The target is a DUF4325 domain-containing protein from a Chloroflexota bacterium.

Target sequence: MDIALQAEPLYKDGSRSAGAQFAARLMAYLSESPDNRVVIDFSGVRTLGTGFADEAFGRLFLRLGAATFLSQLTFSNATRTVAASIDRAITMRVDSGASPEQFNNKVDS

Starting minibinder: MSEEQREGVELAMESARRRGMSEEEAEEVLDEFEEMVKADEVLANSPDGMNWYLKLSLLILARANA

Backbone model:
């Protein structure tokens, strides 16, 4: 299943609740079979709202588990900013001790 | 492996090494990532360096919290 995120009504809504609904859709599909795969295409997506990213990807990672998330969900065309947002959302949920600074350890650009 | 894929891997590993990943841990995580790529045709065929960066970064996160 390929999802063009820029065109998704739930992404266009962008709220935390929309992120939770998006995650529920993914959870239902990905949990049905280990053969179900999703590619999320981030073309045209410049930012993710913090609440949306937290619910859509952060909470989803915990609910699916790392093995299912990593094997059945793939991203494409993410900018560095969007990739950092996804990573941060998941890291905060996993409680790994990672700080928001992990992408900012380089000199400010 | 594309130039973008290599850059994604290097970015993830550089960040992890800065946070104290040992050479032994780096070898183990890269071996596991290689198996992940072999098992995932979409990932293997993706030229997107940020896709590889994200997958490897999340694998490192999962291993650290296992």
């Amino acid at each position: 299943m390929d999802i063009a995120l820029q065109a998704e009504p739930l992404y266009k809504d962008g709220s935390r609740s929309a992120g939770a609904q998006f995650a529920a859709r993914l959870m239902a599909y990905l949990s049905e079979s280990p053969d179900n795969r999703v590619v999320i295409d981030f073309s045209g997506v410049r930012t993710l709202g913090t609440g949306f990213a937290d619910e859509a990807f952060g909470r989803l990672f915990l609910r699916l588990g790392a093995a299912t998330f990593l094997s059945q969900l793939t991203f494409s065309n993410a900018t560095r900013t969007v990739a950092a947002s996804i990573d941060r959302a998941i890291t905060m949920r996993v409680d790994s001790g990672a700080s928001p600074e992990q992408f900012n350890n380089k000199v400010d650009s | 492996m594309s130039e973008e894929q290599r850059e994604g891997v290097e970015l993830a590993m550089e960040s992890a090494r800065r946070r104290g990943m040992s050479e032994e841990e780096a070898e183990e995580v890269l071996d596991e990532f290689e198996e992940m790529v072999k098992a995932d045709e979409v990932l293997a065929n993706s030229p997107d360096g940020m896709n590889w960066y994200l997958k490897l970064s999340l694998l490192i996160l999962a291993r650290a919290n296992a």

All structures and binding outcomes here are computed predictions, and none comes from an experiment.

## Position 19

What does serine in place of the binder's Arg19 do?

The swap is predicted to be neutral. Neither side chain on this first helix holds a steady target contact. Elsewhere, binder Asp40 gains a contact while Asp48 and Leu58 each lose one. The starting sequence remains the working design.

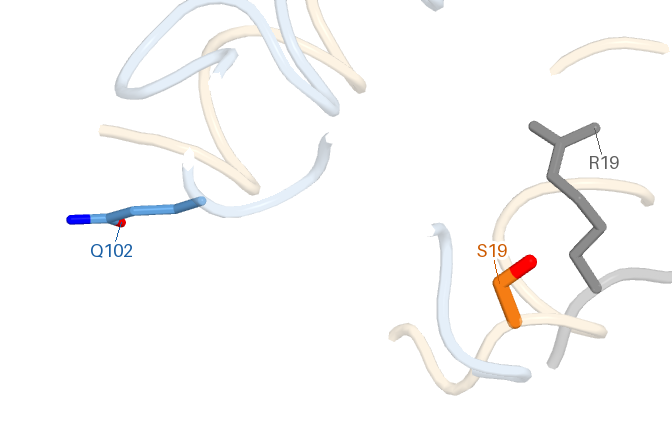
Serine in place of Arg19 near target Gln102, with old side chains gray, new ones orange and target residues blue in all close-ups. The close-ups each come from a single predicted structure, whose polar contacts are dashed; the text follows the consensus of the predictions, so the two can differ.

## Position 18

How does a mutant with glutamine in place of the binder's Arg18 fare?

Predicted binding stays about the same. Neither residue engages the target steadily, so the charge seems dispensable. Arg18 stays.

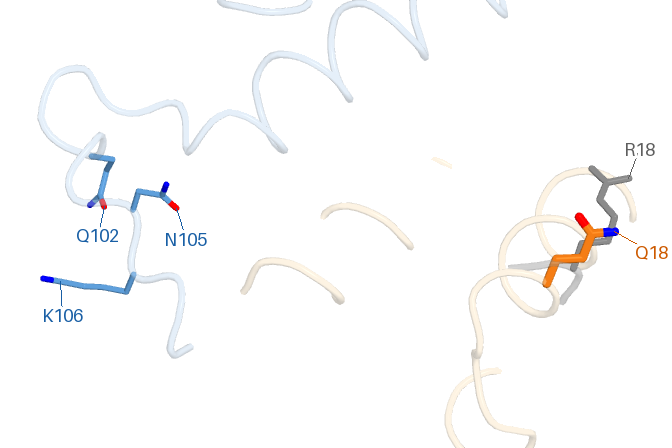
Glutamine in place of Arg18, with target Gln102, Asn105 and Lys106.

## Position 34

What comes of phenylalanine in place of the binder's Glu34?

The modelled interaction is essentially unchanged. This second-helix position makes no lasting target contact with either side chain, leaving the ring nothing to grip. The swap is set aside.

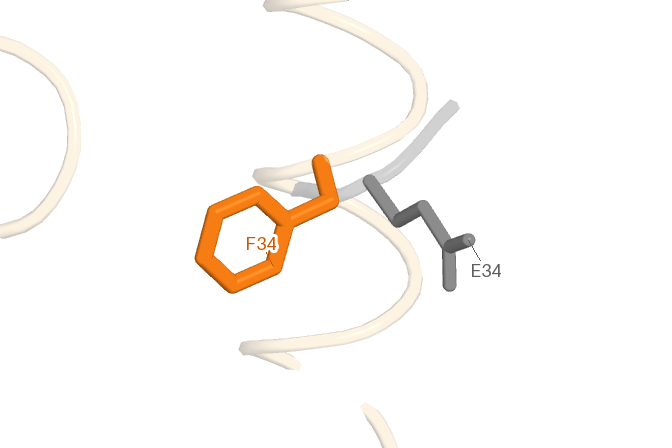
Phenylalanine in place of Glu34, with no target residue close enough to draw.

## Position 54

What happens with alanine in place of the binder's Leu54?

Predicted binding is far weaker. From the fourth helix, leucine nestles against target Phe75, Ala83, Ile86 and Asp87, whereas the mutant has no reliable docked arrangement. A methyl group probably cannot fill this largely hydrophobic site. Leu54 stays.

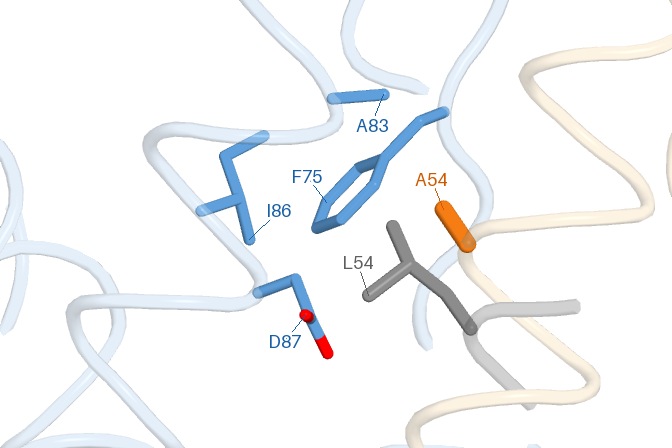
Alanine in place of Leu54, with target Phe75, Ala83, Ile86 and Asp87.

## Position 41

What is the effect of aspartate in place of the binder's Glu41?

It is predicted to be neutral. The swap shortens an acidic side chain on the third helix that has no steady target partner before or after. The working design is unchanged.

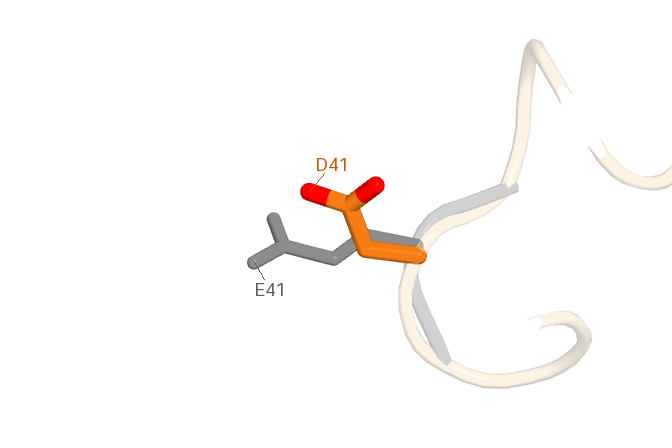
Aspartate in place of Glu41, with the old binder laid onto the new pose and no target residue near enough to draw.

## Position 55

How does tyrosine in place of the binder's Lys55 fare?

The modelled interaction gets much weaker. Lysine, on the fourth helix, hydrogen-bonds to the backbone of target Leu70 and Leu73 and lies against Leu70 and Thr74. The mutant cannot be placed with confidence. A rigid ring presumably cannot mimic a flexible chain presenting an amine to backbone carbonyls. Lys55 stays.

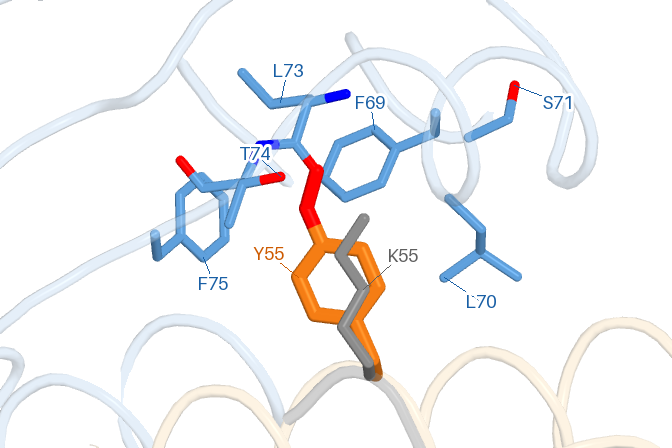
Tyrosine in place of Lys55, with target residues including Leu70, Leu73 and Thr74.

## Position 15

What does lysine in place of the binder's Ser15 do?

Predicted binding hardly changes. Serine, on the first helix, has no steady partner, while lysine forms a salt bridge with target Asp87 and a hydrogen bond to Thr91. Binder Ser57 also bonds to Asp87. These contacts leave the flat result unexplained, and the mutant is not adopted.

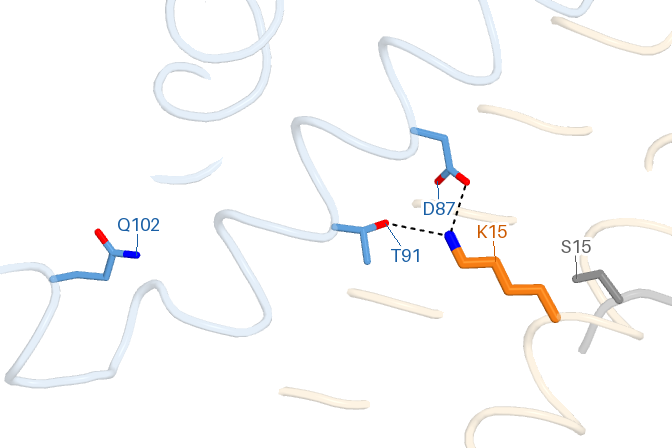
Lysine in place of Ser15, with target Asp87, Thr91 and Gln102.

## Position 54, another residue

What happens with tyrosine in place of the binder's Leu54?

The swap is predicted to be strongly deleterious. Leucine's fit against target Phe75, Ala83, Ile86 and Asp87 gives way to no dependable pose. Taken with alanine, this suggests a site that needs a medium-sized nonpolar side chain. Leu54 stays.

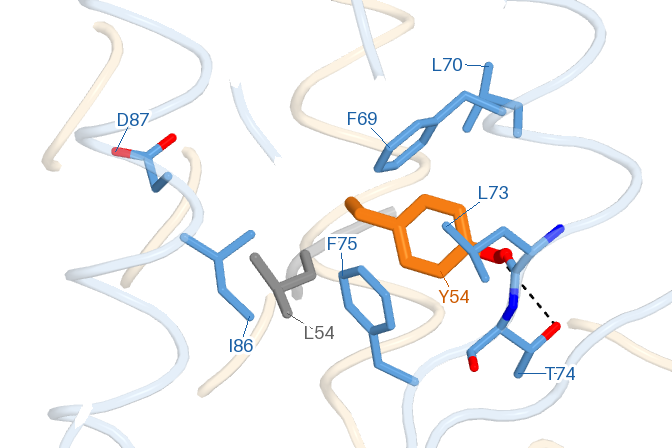
Tyrosine in place of Leu54, with target residues including Phe75, Ile86 and Asp87.

## Position 48

What comes of asparagine in place of the binder's Asp48?

Predicted binding is stronger. This loop residue's hydrogen bond moves from the backbone of target Asn77 to that of Ala78. An amide can donate as well as accept hydrogen bonds, which may suit this target loop. The mutant becomes the working design.

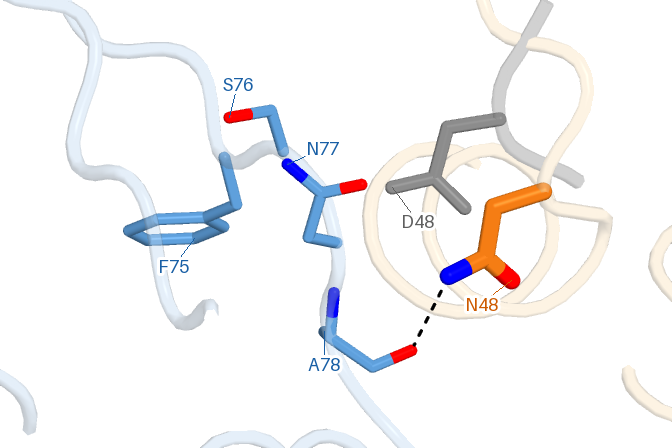
Asparagine in place of Asp48, with target Phe75, Ser76, Asn77 and Ala78.

## Position 15, new background

With Asn48 present, what does lysine in place of the binder's Ser15 do?

The modelled interaction gets stronger. Where serine has no steady contact, lysine again pairs with target Asp87. This time binder Arg19 also forms a salt bridge with target Asp95, while binder Met50 and Tyr53 gain packing against target Ala83 and Asp87, respectively. The benefit seems to depend on context, perhaps through these accompanying contacts. Lys15 is carried forward.

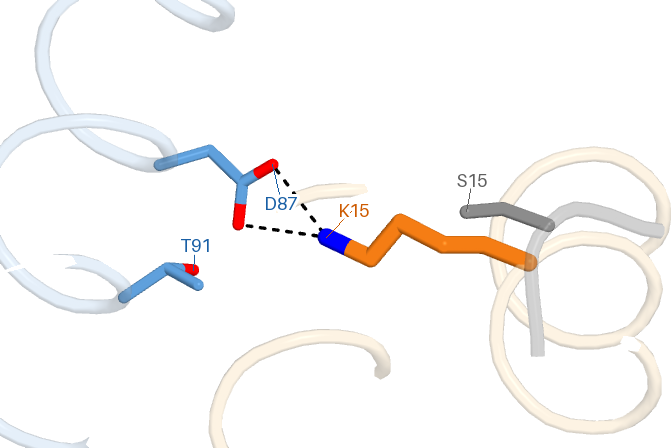
Lysine in place of Ser15, with target Asp87 and Thr91.

## Position 42

How does alanine in place of the binder's Val42 fare?

Predicted binding is weaker. Valine, on the third helix, rests on Val39 and Thr74 in the target's strands, which alanine only grazes. The extra methyl groups probably supply useful packing. Val42 stays.

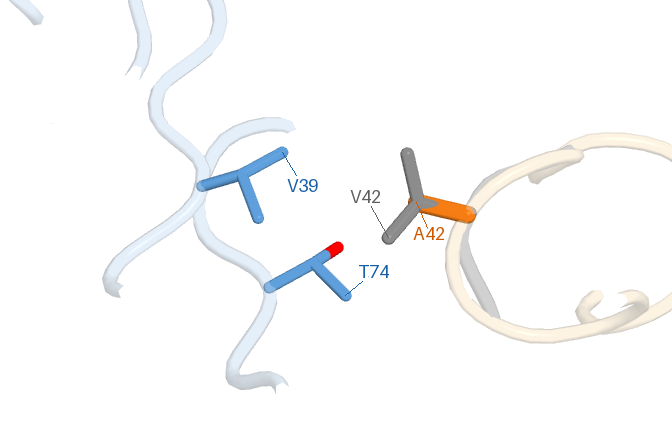
Alanine in place of Val42, with target Val39 and Thr74.

## Position 50

What is the effect of histidine in place of the binder's Met50?

The swap is predicted to be deleterious. Both side chains reach from the fourth helix to target Thr79 and Arg80, but only methionine reaches Ala83. Binder Lys55 also loses some contacts. A flexible nonpolar chain likely follows this surface better than a polar ring. Met50 stays.

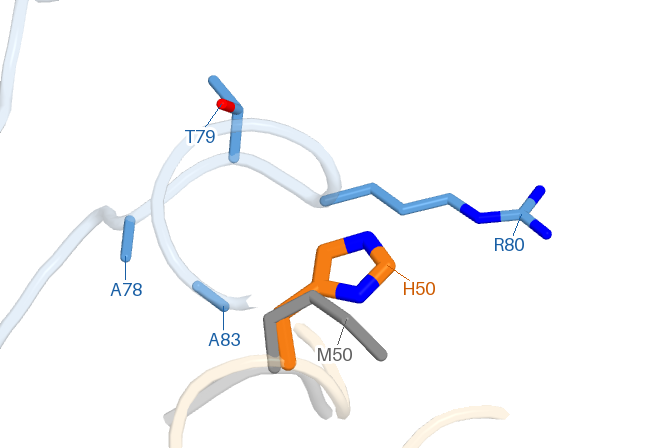
Histidine in place of Met50, with target Ala78, Thr79, Arg80 and Ala83.

## Position 58

What happens with alanine in place of the binder's Leu58?

The modelled interaction gets weaker. Leucine, on the fourth helix, touches target Phe69 and Ile90, while alanine touches Phe61 and Phe69. Binder Asp40 loses its hold on target Thr74, though the first helix gains contacts. Leucine's reach to Ile90 may matter, and it is retained.

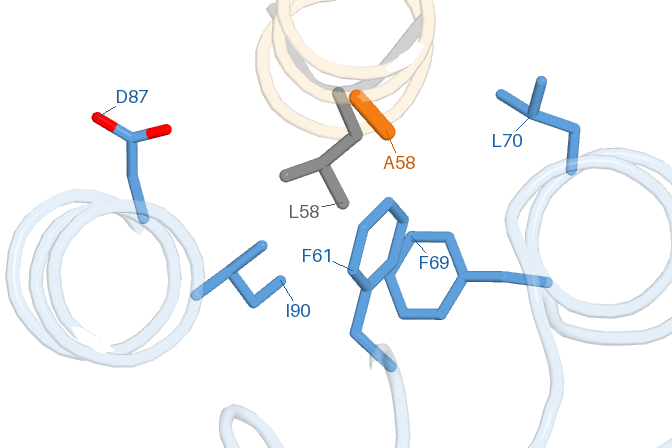
Alanine in place of Leu58, with target residues including Phe61, Phe69 and Ile90.

## Position 65

What does valine in place of the binder's Asn65 do?

Predicted binding is weaker. Both residues meet target Val94 from the end of the fourth helix. Elsewhere, binder Lys55 loses a hydrogen bond to target Thr74 and binder Lys15 gains one to target Thr91. The contacts offer no clear explanation. Asn65 stays.

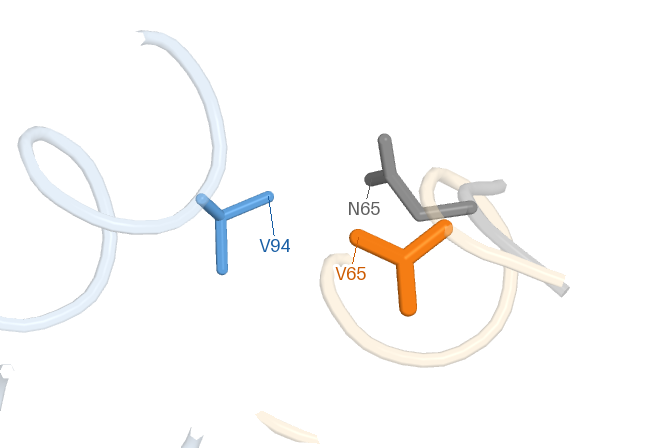
Valine in place of Asn65, with target Val94.

## Position 51

What comes of aspartate in place of the binder's Asn51?

The swap is predicted to be beneficial. Early in the fourth helix, aspartate keeps asparagine's packing on target Ser76 and hydrogen bond to the Ala78 backbone, and adds a bond to the Asn77 backbone. A carboxylate suits backbone NH groups, which may outweigh contacts lost by binder Tyr53 and Lys55. This mutant becomes the working design.

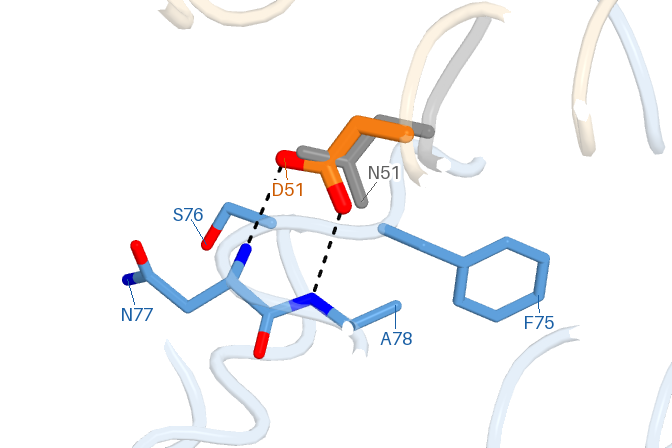
Aspartate in place of Asn51, with target Phe75, Ser76, Asn77 and Ala78.

## Position 43

How does histidine in place of the binder's Leu43 fare?

Predicted binding is much weaker. Leucine, on the third helix, merely brushes target Thr74. Histidine hydrogen-bonds to target Arg37 and lies against it and Ser71, while its backbone bonds to Leu70 and Thr74. However, the binder shifts, pulling its Met36 off target Leu70 and its Asp40 off Thr74. The new contacts apparently come at the expense of the overall fit. Leu43 stays.

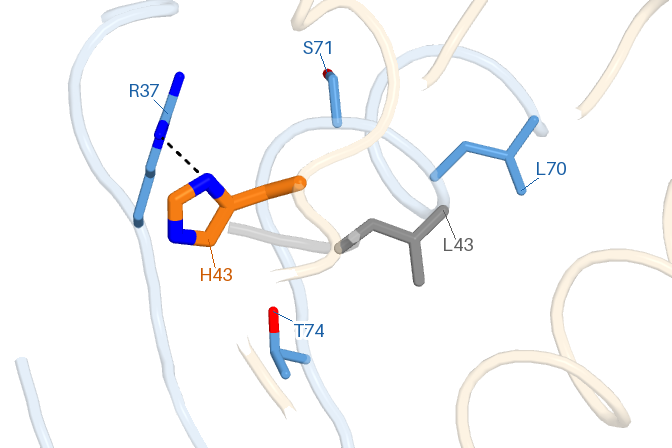
Histidine in place of Leu43, with target Arg37, Leu70, Ser71 and Thr74 and the old binder laid onto the new pose.

## Position 58, another residue

What happens with isoleucine in place of the binder's Leu58?

The modelled interaction gets far weaker. Isoleucine trades leucine's contact with target Ile90 for Phe61, Phe69 and Leu70. As with alanine, binder Asp40 leaves target Thr74 and binder Val42 leaves target Val39. Isoleucine is the same size as leucine but branches nearer the backbone, so shape probably matters here. Leu58 stays.

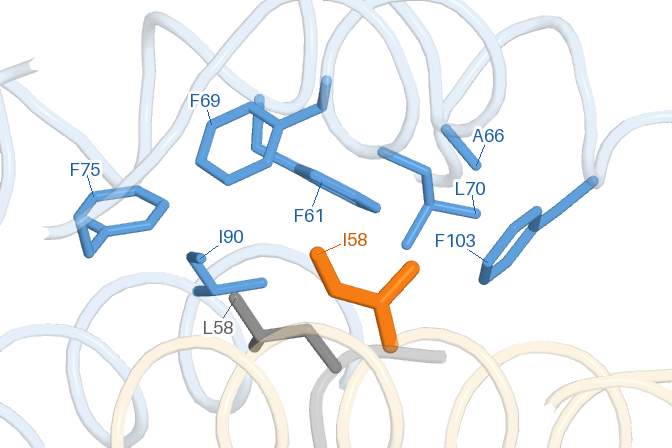
Isoleucine in place of Leu58, with target residues including Phe61, Phe69, Leu70 and Ile90.

## What the target wants

The best design carries Lys15, Asn48 and Asp51. Its predicted binding is far stronger than the starting design's, and its interface is modelled with confidence.

Final sequence: MSEEQREGVELAMEKARRRGMSEEEAEEVLDEFEEMVKADEVLANSPNGMDWYLKLSLLILARANA

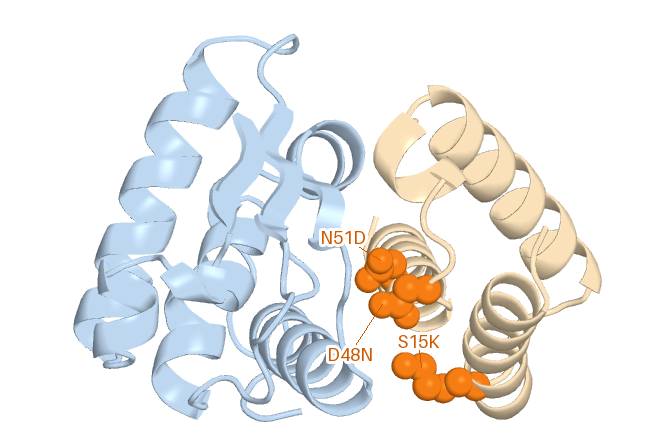
The final complex, with the target pale blue, the binder pale orange and the changed side chains as orange spheres.

The predictions favor an interface carried mainly by the binder's fourth helix. Leucine suits position 54, against target Phe75, Ala83 and Ile86, and position 58, against Ile90. Flexible Met50 covers target Thr79, Arg80 and Ala83, while Val42 from the third helix covers Val39 and Thr74. Binder Leu61, never varied, extends the packing to target Val94, where asparagine is preferred to valine at binder position 65.

The favored polar residues largely address the target's backbone: binder Lys55 at Leu70 and Leu73, neutral Asn48 at Ala78, and acidic Asp51 at Asn77 and Ala78. Binder Lys15, paired with target Asp87, is predicted to help once Asn48 is present.

The models argue against shrinking binder residues 42, 54 or 58, against the rings tried at 43, 50, 54 and 55, and against isoleucine at 58. The swaps tried at 18, 19, 34 and 41 make little predicted difference.